Biochemist: The target is an archaeal protein from the TACK group, containing a cation efflux cytoplasmic domain: MIKVLESTLASVDGVKGIHNLRIRQAGKKIFADVHLEVDRKLTVKEAHSICDEAERRLKQKLSNVDIVIHIEPEGEEQSQYV

Our starting antibody Fv is: VH: EVQLVESGAEVVKPGASVKMSCKASGYTFTNHEMHWIKQTPGQGLEWIGAIYITFGRASYTQKFKVKATLTSDKSSSTAYMQLSSLTSEDSAVYFCARKSEDPFPALAYWGQGTSVTVSS VL: DIVMTQSPASLTVSLGQRATISCRASKSLISGSLNWLHWYQQRPGQPPKLLIYLASYLHSGVPARFNGSGSGTDFTLNIHPVEEEDAATYYCQHSRHDPETFGSGTKLEIK

Predicted complex (target, then binder):
């Protein structure tokens, strides 16, 4: 299940990495939280659009799920070095 | 069905520019990045860059950052790549490609390739 | 940039035997539980065709004789049993970060 959900998230354009996908089931309800890496130069609107699409795809794969997505900048750029 | 149809072969002179196209159909053009790949005869594939169509944001391999410019026209569902200051090293086949929608981040759809020949 | 190193550059394999192709990444391709490594086949005069995604998953329509394995930085494509139609060049590619670079390719010939 974890790999299928991660693969789904990886297919969302703008997603550059995935960490800490955690799934819990409490009765019939599923709780998911995940960290998505995106380009640090994205606007808030662009990042929100990526999250909305990611959430939509997860909800298509999982019935009755509550999802929390944490956006992180990808580690590609080490810009705070200078 | 997803289709990527590239523009026809180009024969151009050194120092000129060329702009090739990749016409997309069978999907919502603005929902996907378009990737561009160079292949020289007898050599491997080189990733040039990708454009996120909705935002017009492009990412390039450093080698191509000055050489290539990625653009798109949303109204015609067409992605473009312009190559500038052409030399014989730019003679190659250029592919456009798109990742699968679900569930994997790999290049599943490829155009047929545009051949560019730089000759004097 | 992540450098992708393929070996061998070419190999010749007898019909029905096993072909083994290696791909090494200069940095780990792991994000979450996934390895962001893909394998492509290219026959002469054709665009590349996706074979295996995320290191080990067969793309739709790809025969079971193709098998991907490995994790982190070291990956392997195995073809067993090798058939005539498998004569092609094979490329690995990562999609972990931009630029999404390809390996140098491995030409497989069947004797």
């Amino acid at each position: 299940m974890i790999k299928v959900l991660e693969s789904t998230l990886a297919s969302v354009d703008g997603v550059k990495g995935i960490h800490n996908l955690r799934i819990r089931q409490a009765g019939k309800k599923i709780f998911a939280d995940v960290h998505l890496e995106v380009d640090r130069k994205l606007t808030v609107k662009e990042a929100h659009s990526i999250c909305d699409e990611a959430e939509r795809r997860l909800k298509q794969k999982l019935s009755n799920v509550d999802i929390v997505i944490h956006i992180e900048p990808e580690g590609e750029e080490q810009s705070q070095y200078v | 069905e997803v289709q990527l149809v590239e523009s026809g072969a180009e024969v151009v002179k050194p120092g000129a520019s060329v702009k090739m196209s990749c016409k997309a159909s069978g999907y919502t053009f603005t929902n996907h990045e378009m990737h561009w790949i160079k292949q020289t005869p007898g050599q491997g594939l080189e990733w040039i860059g990708a454009i996120y169509i909705t935002f017009g944001r492009a990412s390039y391999t450093q080698k191509f950052k000055v050489k290539a410019t990625l653009t798109s026209d949303k109204s015609s569902s067409t992605a473009y790549m312009q190559l500038s200051s052409l030399t014989s090293e730019d003679s190659a086949v250029y592919f456009c490609a798109r990742k699968s929608e679900d569930p994997f981040p790999a290049l599943a759809y490829w155009g047929q390739g545009t051949s560019v020949t730089v000759s004097s | 940039d992540i450098v992708m190193t393929q070996s061998p550059a070419s190999l010749t394999v007898s019909l029905g035997q096993r072909a083994t192709i290696s791909c090494r990444a200069s940095k780990s391709l792991i994000s979450g539980s996934l390895n962001w490594l893909h394998w492509y086949q290219q026959r002469p005069g054709q665009p590349p065709k996706l074979l295996i995604y995320l290191a080990s998953y067969l793309h739709s329509g790809v025969p079971a004789r193709f098998n991907g394995s490995g994790s982190g930085t070291d990956f392997t494509l195995n073809i067993h049993p090798v058939e005539e139609e498998d004569a092609a060049t094979y490329y690995c590619q990562h999609s972990r970060h931009d630029p999404e670079t390809f390996g140098s390719g491995t030409k497989l010939e069947i004797k």

How does it sit?

Structural biologist: The structures and effects here come from prediction and may not reflect real binding. Numbering is sequential along each chain; I call antibody residues heavy or light, and all others are the target's. Heavy CDR-H3 lies along the helix carrying Ser7 and Ser11, while CDR-H2 reaches Glu46 on another helix. Light CDR-L1 hydrogen-bonds to the strand backbone at Ile18, and CDR-L3 forms salt bridges with Lys16 and Glu37. This design is our first reference.

Biochemist: Heavy Phe104 grazes Ser7 and Ser11, and light Asp98 pairs with Lys16. Should heavy Phe104→Ile with light Asp98→Thr bind worse?

Structural biologist: No, it should bind far better, and it becomes the reference. Heavy Ile104 only brushes Ser11, light Thr98 makes a backbone hydrogen bond to Glu74, and heavy Tyr52 gains contact with Ile50. Removing a negative charge near Glu74 may help, but neither substitution is isolated.

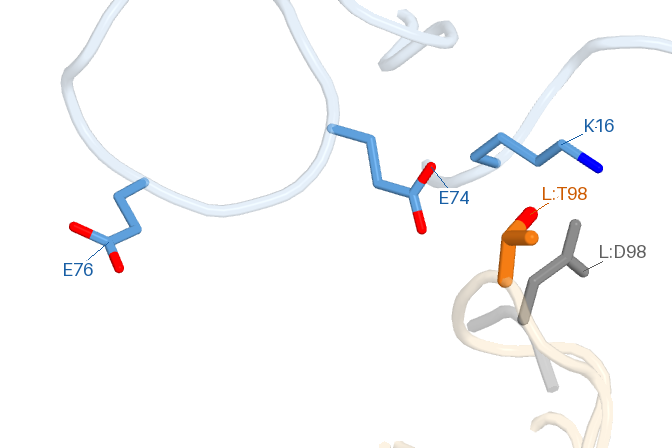
Light Asp98→Thr near Lys16, Glu74 and Glu76, with the old side chain gray, the new one orange and target residues blue. Here and below, any dashes link polar atoms that lie close in one sampled model; some don't hold up in repeat predictions, and the text doesn't count them.

Biochemist: Heavy Phe55 rests against Glu46 and Ser49, and light Leu34 against Lys3, Glu6 and Ser7. Does heavy Phe55→Gln with light Leu34→Phe retain, exceed or fall short of the reference's binding?

Structural biologist: It is predicted to fall far short. Light Phe34 keeps the same neighbors, but heavy Gln55 hardly reaches the helix, and heavy Tyr52 loses Ile50. Losing the heavy-chain ring may cost useful packing.

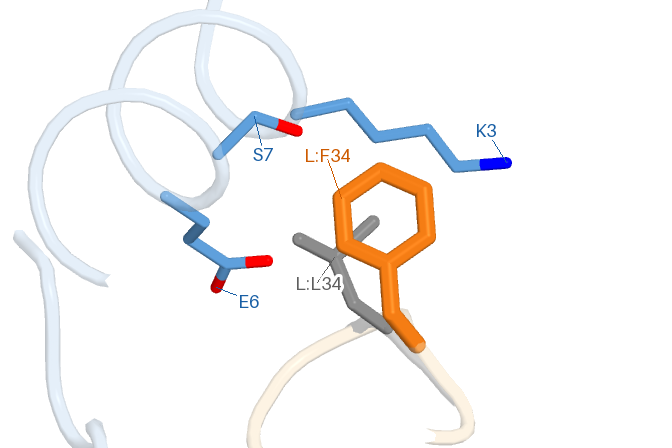
Light Leu34→Phe beside Lys3, Glu6 and Ser7.

Biochemist: Heavy Glu33, in CDR-H1, contacts Asp13 and makes a backbone hydrogen bond with it. How do you rate Glu33→Phe?

Structural biologist: Beneficial, in the prediction, so it joins the reference. The ring covers Asp13 and Gly14, heavy His35 now hydrogen-bonds to Asp13, and heavy Tyr52 shifts toward Glu46 and Ser49. Removing the repulsion between two neighboring carboxylates is the likely reason.

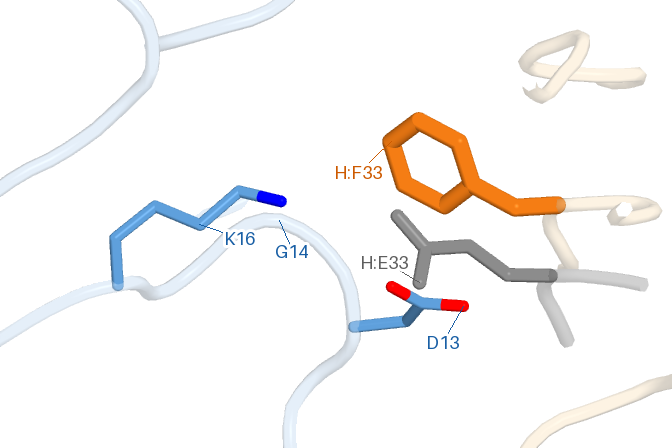
Heavy Glu33→Phe beside Asp13, Gly14 and Lys16.

Biochemist: Heavy Phe55 now spans Lys45, Glu46 and Ser49, while light Leu54, in CDR-L2, skims Ser7. Is heavy Phe55→Leu with light Leu54→Ile worth synthesizing for tighter binding?

Structural biologist: No, it is expected to bind far worse. Light Ile54 stays marginal, heavy Leu55 misses Ser49, and heavy Tyr52 loses Ile50. Hydrophobicity alone may not replace a flat ring, though either substitution could contribute.

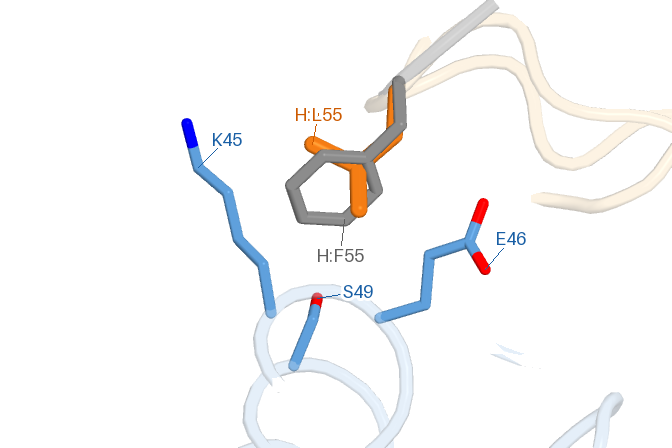
Heavy Phe55→Leu beside Lys45, Glu46 and Ser49.

Biochemist: Light Leu34 touches Glu6, and light Arg96 holds Glu37 and the Lys16 backbone. Are light Leu34→Thr and Arg96→Gly likely to make the antibody stickier?

Structural biologist: No, the prediction is less sticky. Light Thr34 meets Lys3 instead, and light Gly96 loses both the salt bridge and the hydrogen bond. Those losses plausibly contribute.

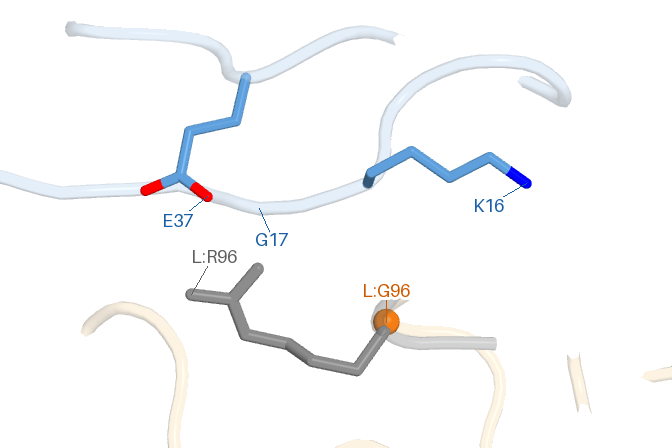
Light Arg96→Gly near Lys16, Gly17 and Glu37.

Biochemist: At that same Glu6 contact, does light Leu34→Pro improve binding, or is it a liability?

Structural biologist: It is a large predicted liability. Proline scarcely reaches Glu6. Its constrained backbone may also disturb the neighboring CDR-L1 residues that hydrogen-bond to the target.

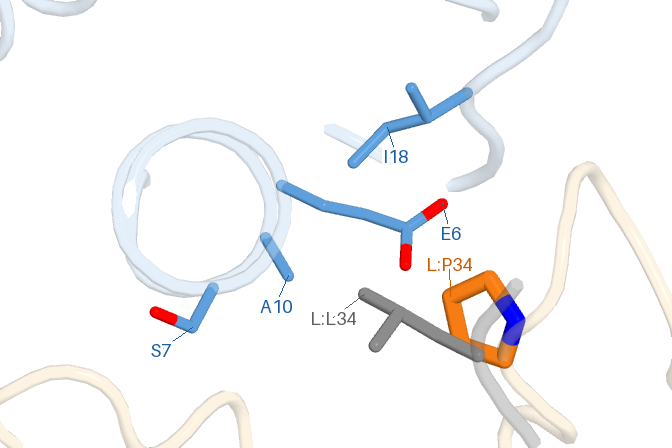
Light Leu34→Pro near Glu6, Ser7, Ala10 and Ile18.

Biochemist: Heavy Asp102 hydrogen-bonds to Thr8 and pairs with Lys61, while heavy Pro103 leans on Ser7. Should heavy Asp102→Gly with Pro103→Gly weaken binding?

Structural biologist: Yes, it is modelled as worse than the reference. Heavy Gly102 has no stable contact, heavy Gly103 only grazes the target, and heavy His35 and Lys99 release Asp13. Two glycines probably loosen CDR-H3, besides removing its contacts.

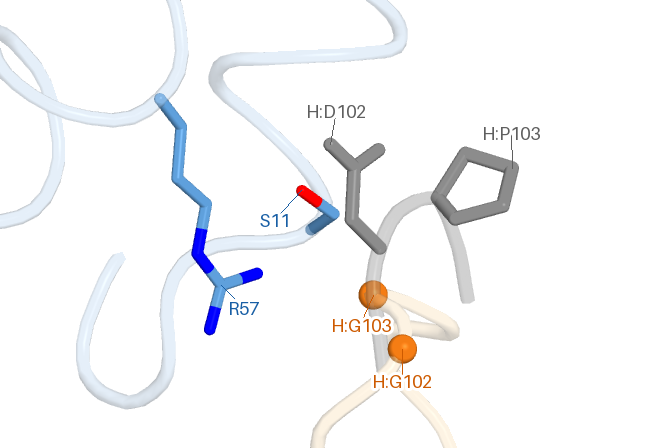
Heavy Asp102→Gly and Pro103→Gly near target Ser11 and Arg57, with the old binder overlaid on the new pose.

Biochemist: Light Ser31 touches Gly17 and hydrogen-bonds to the Ile18 backbone; light His97 hydrogen-bonds to Glu74. Where does light Ser31→Met with His97→Lys stand against the reference?

Structural biologist: Its computed binding falls far short. Light Met31 touches Gly17 and Ile18 without the hydrogen bond, and light Lys97 hardly meets Glu74 despite its opposite charge. Either lost bond could matter.

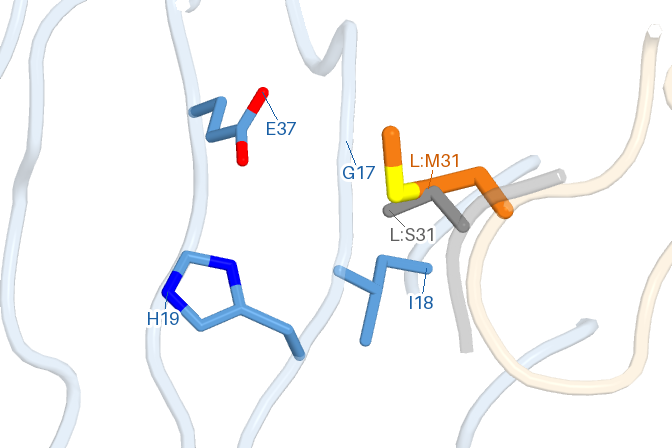
Light Ser31→Met beside Gly17, Ile18, His19 and Glu37.

Biochemist: How would you rate heavy Phe55→Tyr, at the contact with Lys45, Glu46 and Ser49?

Structural biologist: Harmful, according to the prediction. Tyrosine keeps all three neighbors, though heavy Arg57 loses Thr43. The contacts don't clearly explain why the added hydroxyl hurts.

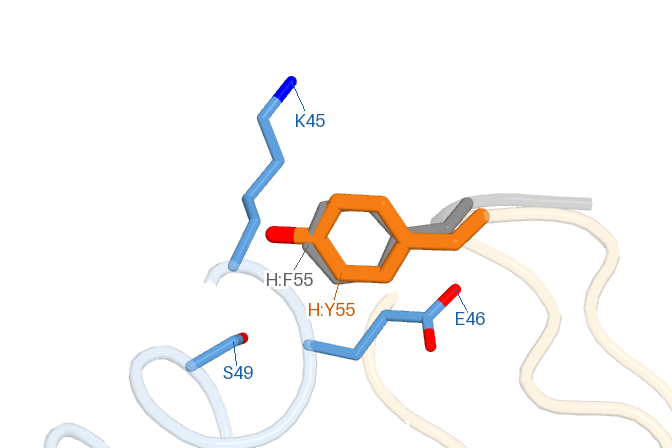
Heavy Phe55→Tyr beside Lys45, Glu46 and Ser49.

Biochemist: Heavy Lys99 forms a salt bridge with Asp13. Is Lys99→Tyr worth making?

Structural biologist: No, it is predicted to bind worse. Tyrosine touches Asp13 but cannot balance its charge, which probably explains the loss. Heavy Asp102 also lets go of Thr8.

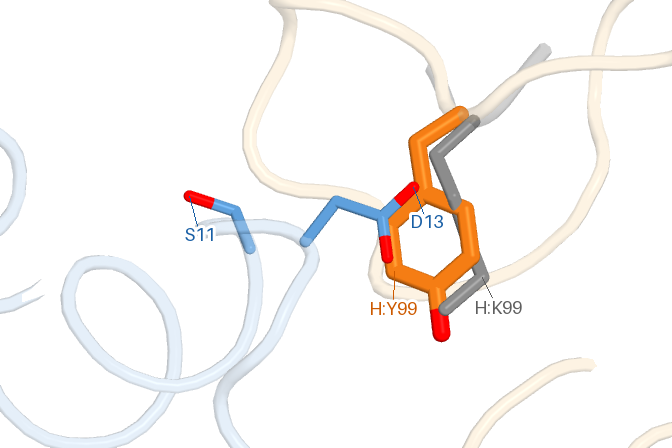
Heavy Lys99→Tyr near Ser11 and Asp13.

Biochemist: Heavy Phe55 lies against Lys45, Glu46 and Ser49, and heavy Ile104 brushes Ser11. Would heavy Phe55→Glu with Ile104→Leu be stickier?

Structural biologist: No, it is expected to be far less sticky. Heavy Leu104 remains peripheral. Heavy Glu55 gains a salt bridge with Lys45 but loses Ser49 and sits beside acidic Glu46, which may be a poor trade for the ring.

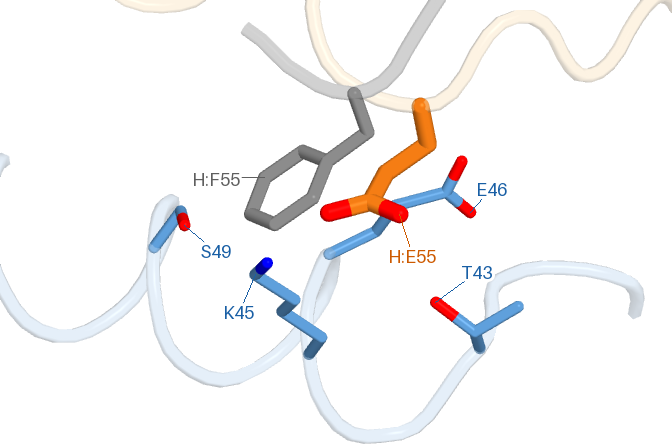
Heavy Phe55→Glu beside Thr43, Lys45, Glu46 and Ser49.

Biochemist: Heavy Asp102 engages Thr8 and Lys61. Is Asp102→Pro an improvement or a liability?

Structural biologist: A liability, as modelled. Proline rests against target Arg57 but offers neither the hydrogen bond nor the salt bridge, suggesting that aspartate's polar contacts matter.

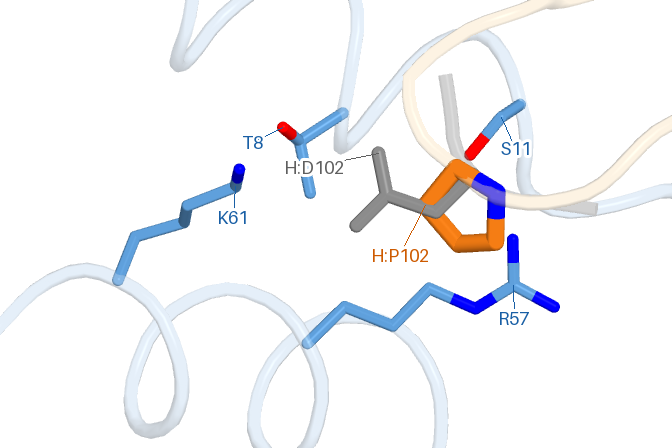
Heavy Asp102→Pro near target Thr8, Ser11, Arg57 and Lys61.

Biochemist: Should light Ser31→Met alone, at the Gly17 and Ile18 contact, bind worse than the reference?

Structural biologist: Yes, far worse in the prediction, so it suffices for a large loss without light His97→Lys. Methionine reaches Gly17, Ile18 and His19 but lacks the hydrogen bond. The strand edge seems to favor a small hydroxyl over extra bulk.

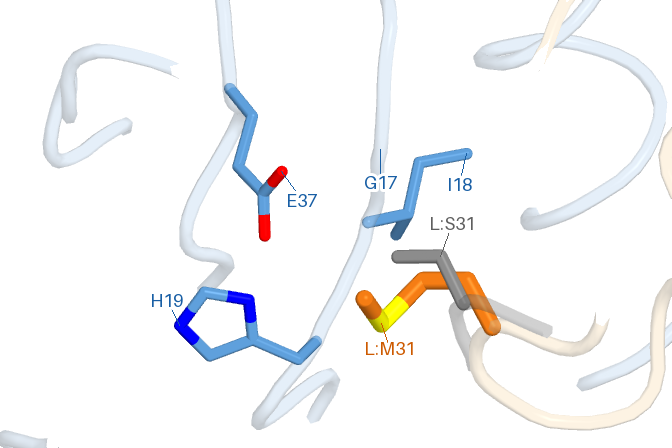
Light Ser31→Met, as a single substitution, beside Gly17, Ile18, His19 and Glu37.

Biochemist: Heavy Pro103 sits against Ser7, and light Tyr57 skims Lys3. Does heavy Pro103→Thr with light Tyr57→Trp match the reference?

Structural biologist: Its predicted binding falls short. Light Trp57 meets Lys3 more fully, but heavy Thr103 only brushes the helix and heavy Asp102 loses Thr8. Proline may help hold the loop in shape.

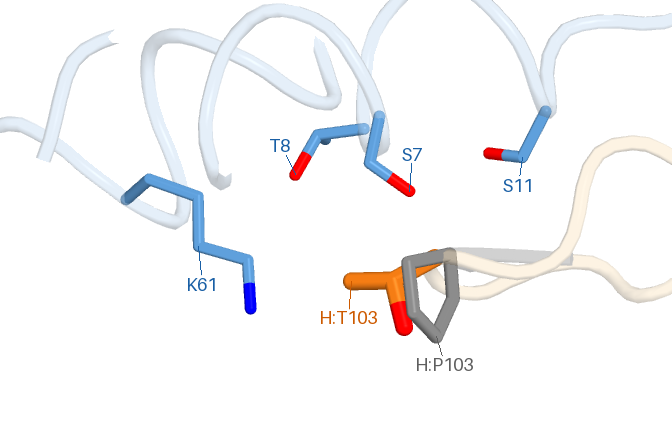
Heavy Pro103→Thr near Ser7, Thr8, Ser11 and Lys61.

Biochemist: Heavy Phe55 covers Lys45, Glu46 and Ser49, and heavy Asp102 holds Thr8 and Lys61. What is your rating of heavy Phe55→Glu with Asp102→Glu?

Structural biologist: Very harmful, the prediction says. Heavy Glu55 again pairs with Lys45, but heavy Glu102 loses both partners despite keeping the charge. Side-chain length may matter there, though the missing ring confounds the comparison.

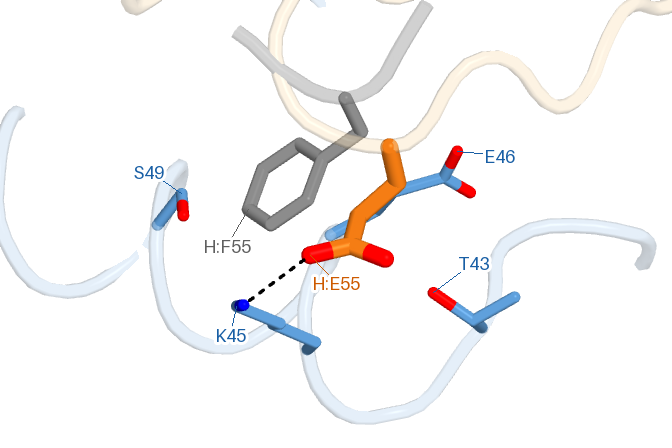
Heavy Phe55→Glu near Thr43, Lys45, Glu46 and Ser49.

Biochemist: Heavy Ser59, in CDR-H2, just reaches Asp39. Does Ser59→Glu merit synthesis?

Structural biologist: No, its expected binding is worse. Glutamate gains a salt bridge with Lys16 but sits close to Asp39, and that repulsion may outweigh the gain.

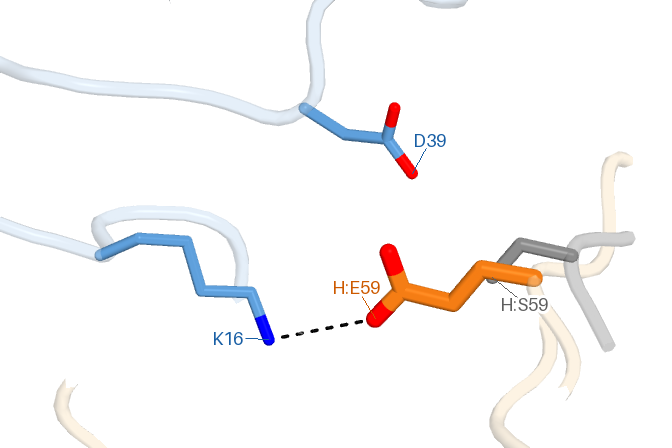
Heavy Ser59→Glu near Lys16 and Asp39.

Biochemist: Light Trp36, in the framework, contacts Ala10 and Val15 through Ile18; light Leu54 skims Ser7. Would light Trp36→Phe with Leu54→Phe make it stickier?

Structural biologist: Yes, it is predicted to be stickier, and it becomes the reference. Light Phe36 keeps Ala10, Lys16 and Gly17, while light Phe54 settles against Ser7 and Ala10. The smaller ring may make room for the new one, but their contributions cannot be separated.

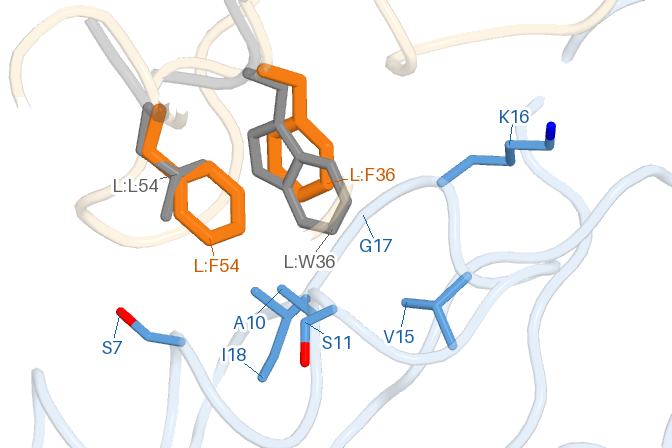
Light Trp36→Phe and Leu54→Phe near Ser7, Ala10, Ser11 and Val15 through Ile18.

Biochemist: Heavy Phe33 covers Asp13 and Gly14, and light Arg96 holds Lys16 and Glu37. Does heavy Phe33→Tyr with light Arg96→Asp help or hurt?

Structural biologist: It is predicted to hurt. Heavy Tyr33 adds a hydrogen bond to Glu46, but heavy Tyr52 loses its hold on Ser49 and Ile50, and light Asp96 loses both of arginine's bonds. Either change could be responsible.

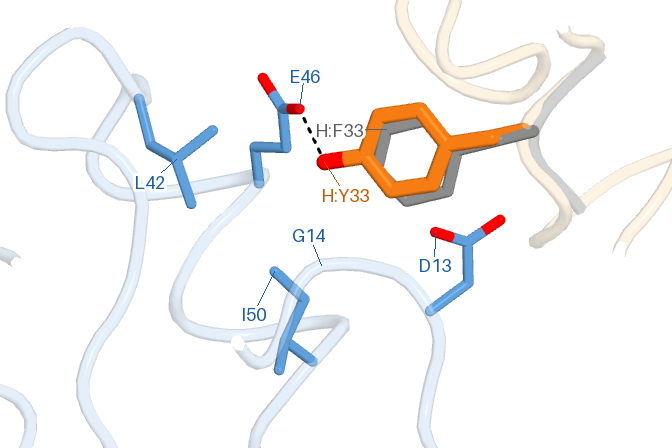
Heavy Phe33→Tyr near Asp13, Gly14, Leu42, Glu46 and Ile50.

Biochemist: Which design comes out best?

Structural biologist: The one carrying heavy Glu33→Phe and Phe104→Ile with light Trp36→Phe, Leu54→Phe and Asp98→Thr. It is predicted to bind far better than the start, with a confidently modelled interface: VH: EVQLVESGAEVVKPGASVKMSCKASGYTFTNHFMHWIKQTPGQGLEWIGAIYITFGRASYTQKFKVKATLTSDKSSSTAYMQLSSLTSEDSAVYFCARKSEDPIPALAYWGQGTSVTVSS VL: DIVMTQSPASLTVSLGQRATISCRASKSLISGSLNFLHWYQQRPGQPPKLLIYFASYLHSGVPARFNGSGSGTDFTLNIHPVEEEDAATYYCQHSRHTPETFGSGTKLEIK

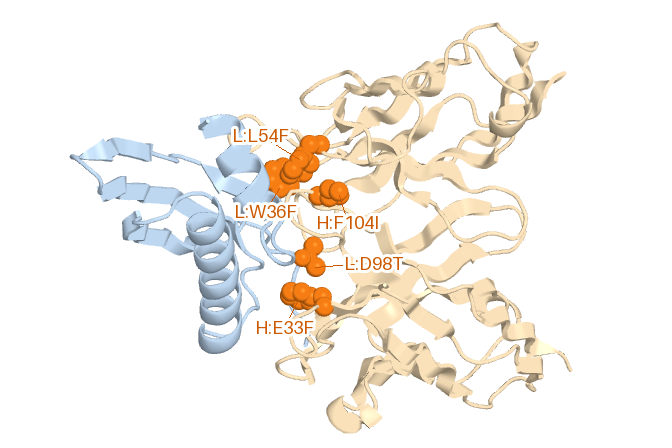
The final complex, with the target pale blue, the binder pale orange and side chains that differ from the start as orange spheres.

Biochemist: What does this target want from a binder?

Structural biologist: Around Asp13, the predictions favor uncharged heavy Phe33, with heavy Lys99 and His35 as polar partners. Along the Glu46 helix, they favor heavy Phe55 beside heavy Tyr52 and Arg57. Heavy Asp102 supplies a short acid for Thr8 and Lys61, and light Ser31 a small hydroxyl for the Ile18 backbone, with light Leu34 nearby against Glu6.

Paired substitutions also support light Phe36 and Phe54 around Ala10, heavy Ile104 with light Thr98, and keeping heavy Pro103 and light Arg96. The predictions disfavor acids beside Asp13 or Asp39, methionine at light 31, proline at light 34 or heavy 102, and even tyrosine at heavy 55. A new salt bridge is no guarantee of better predicted binding, especially when it puts a like charge beside another.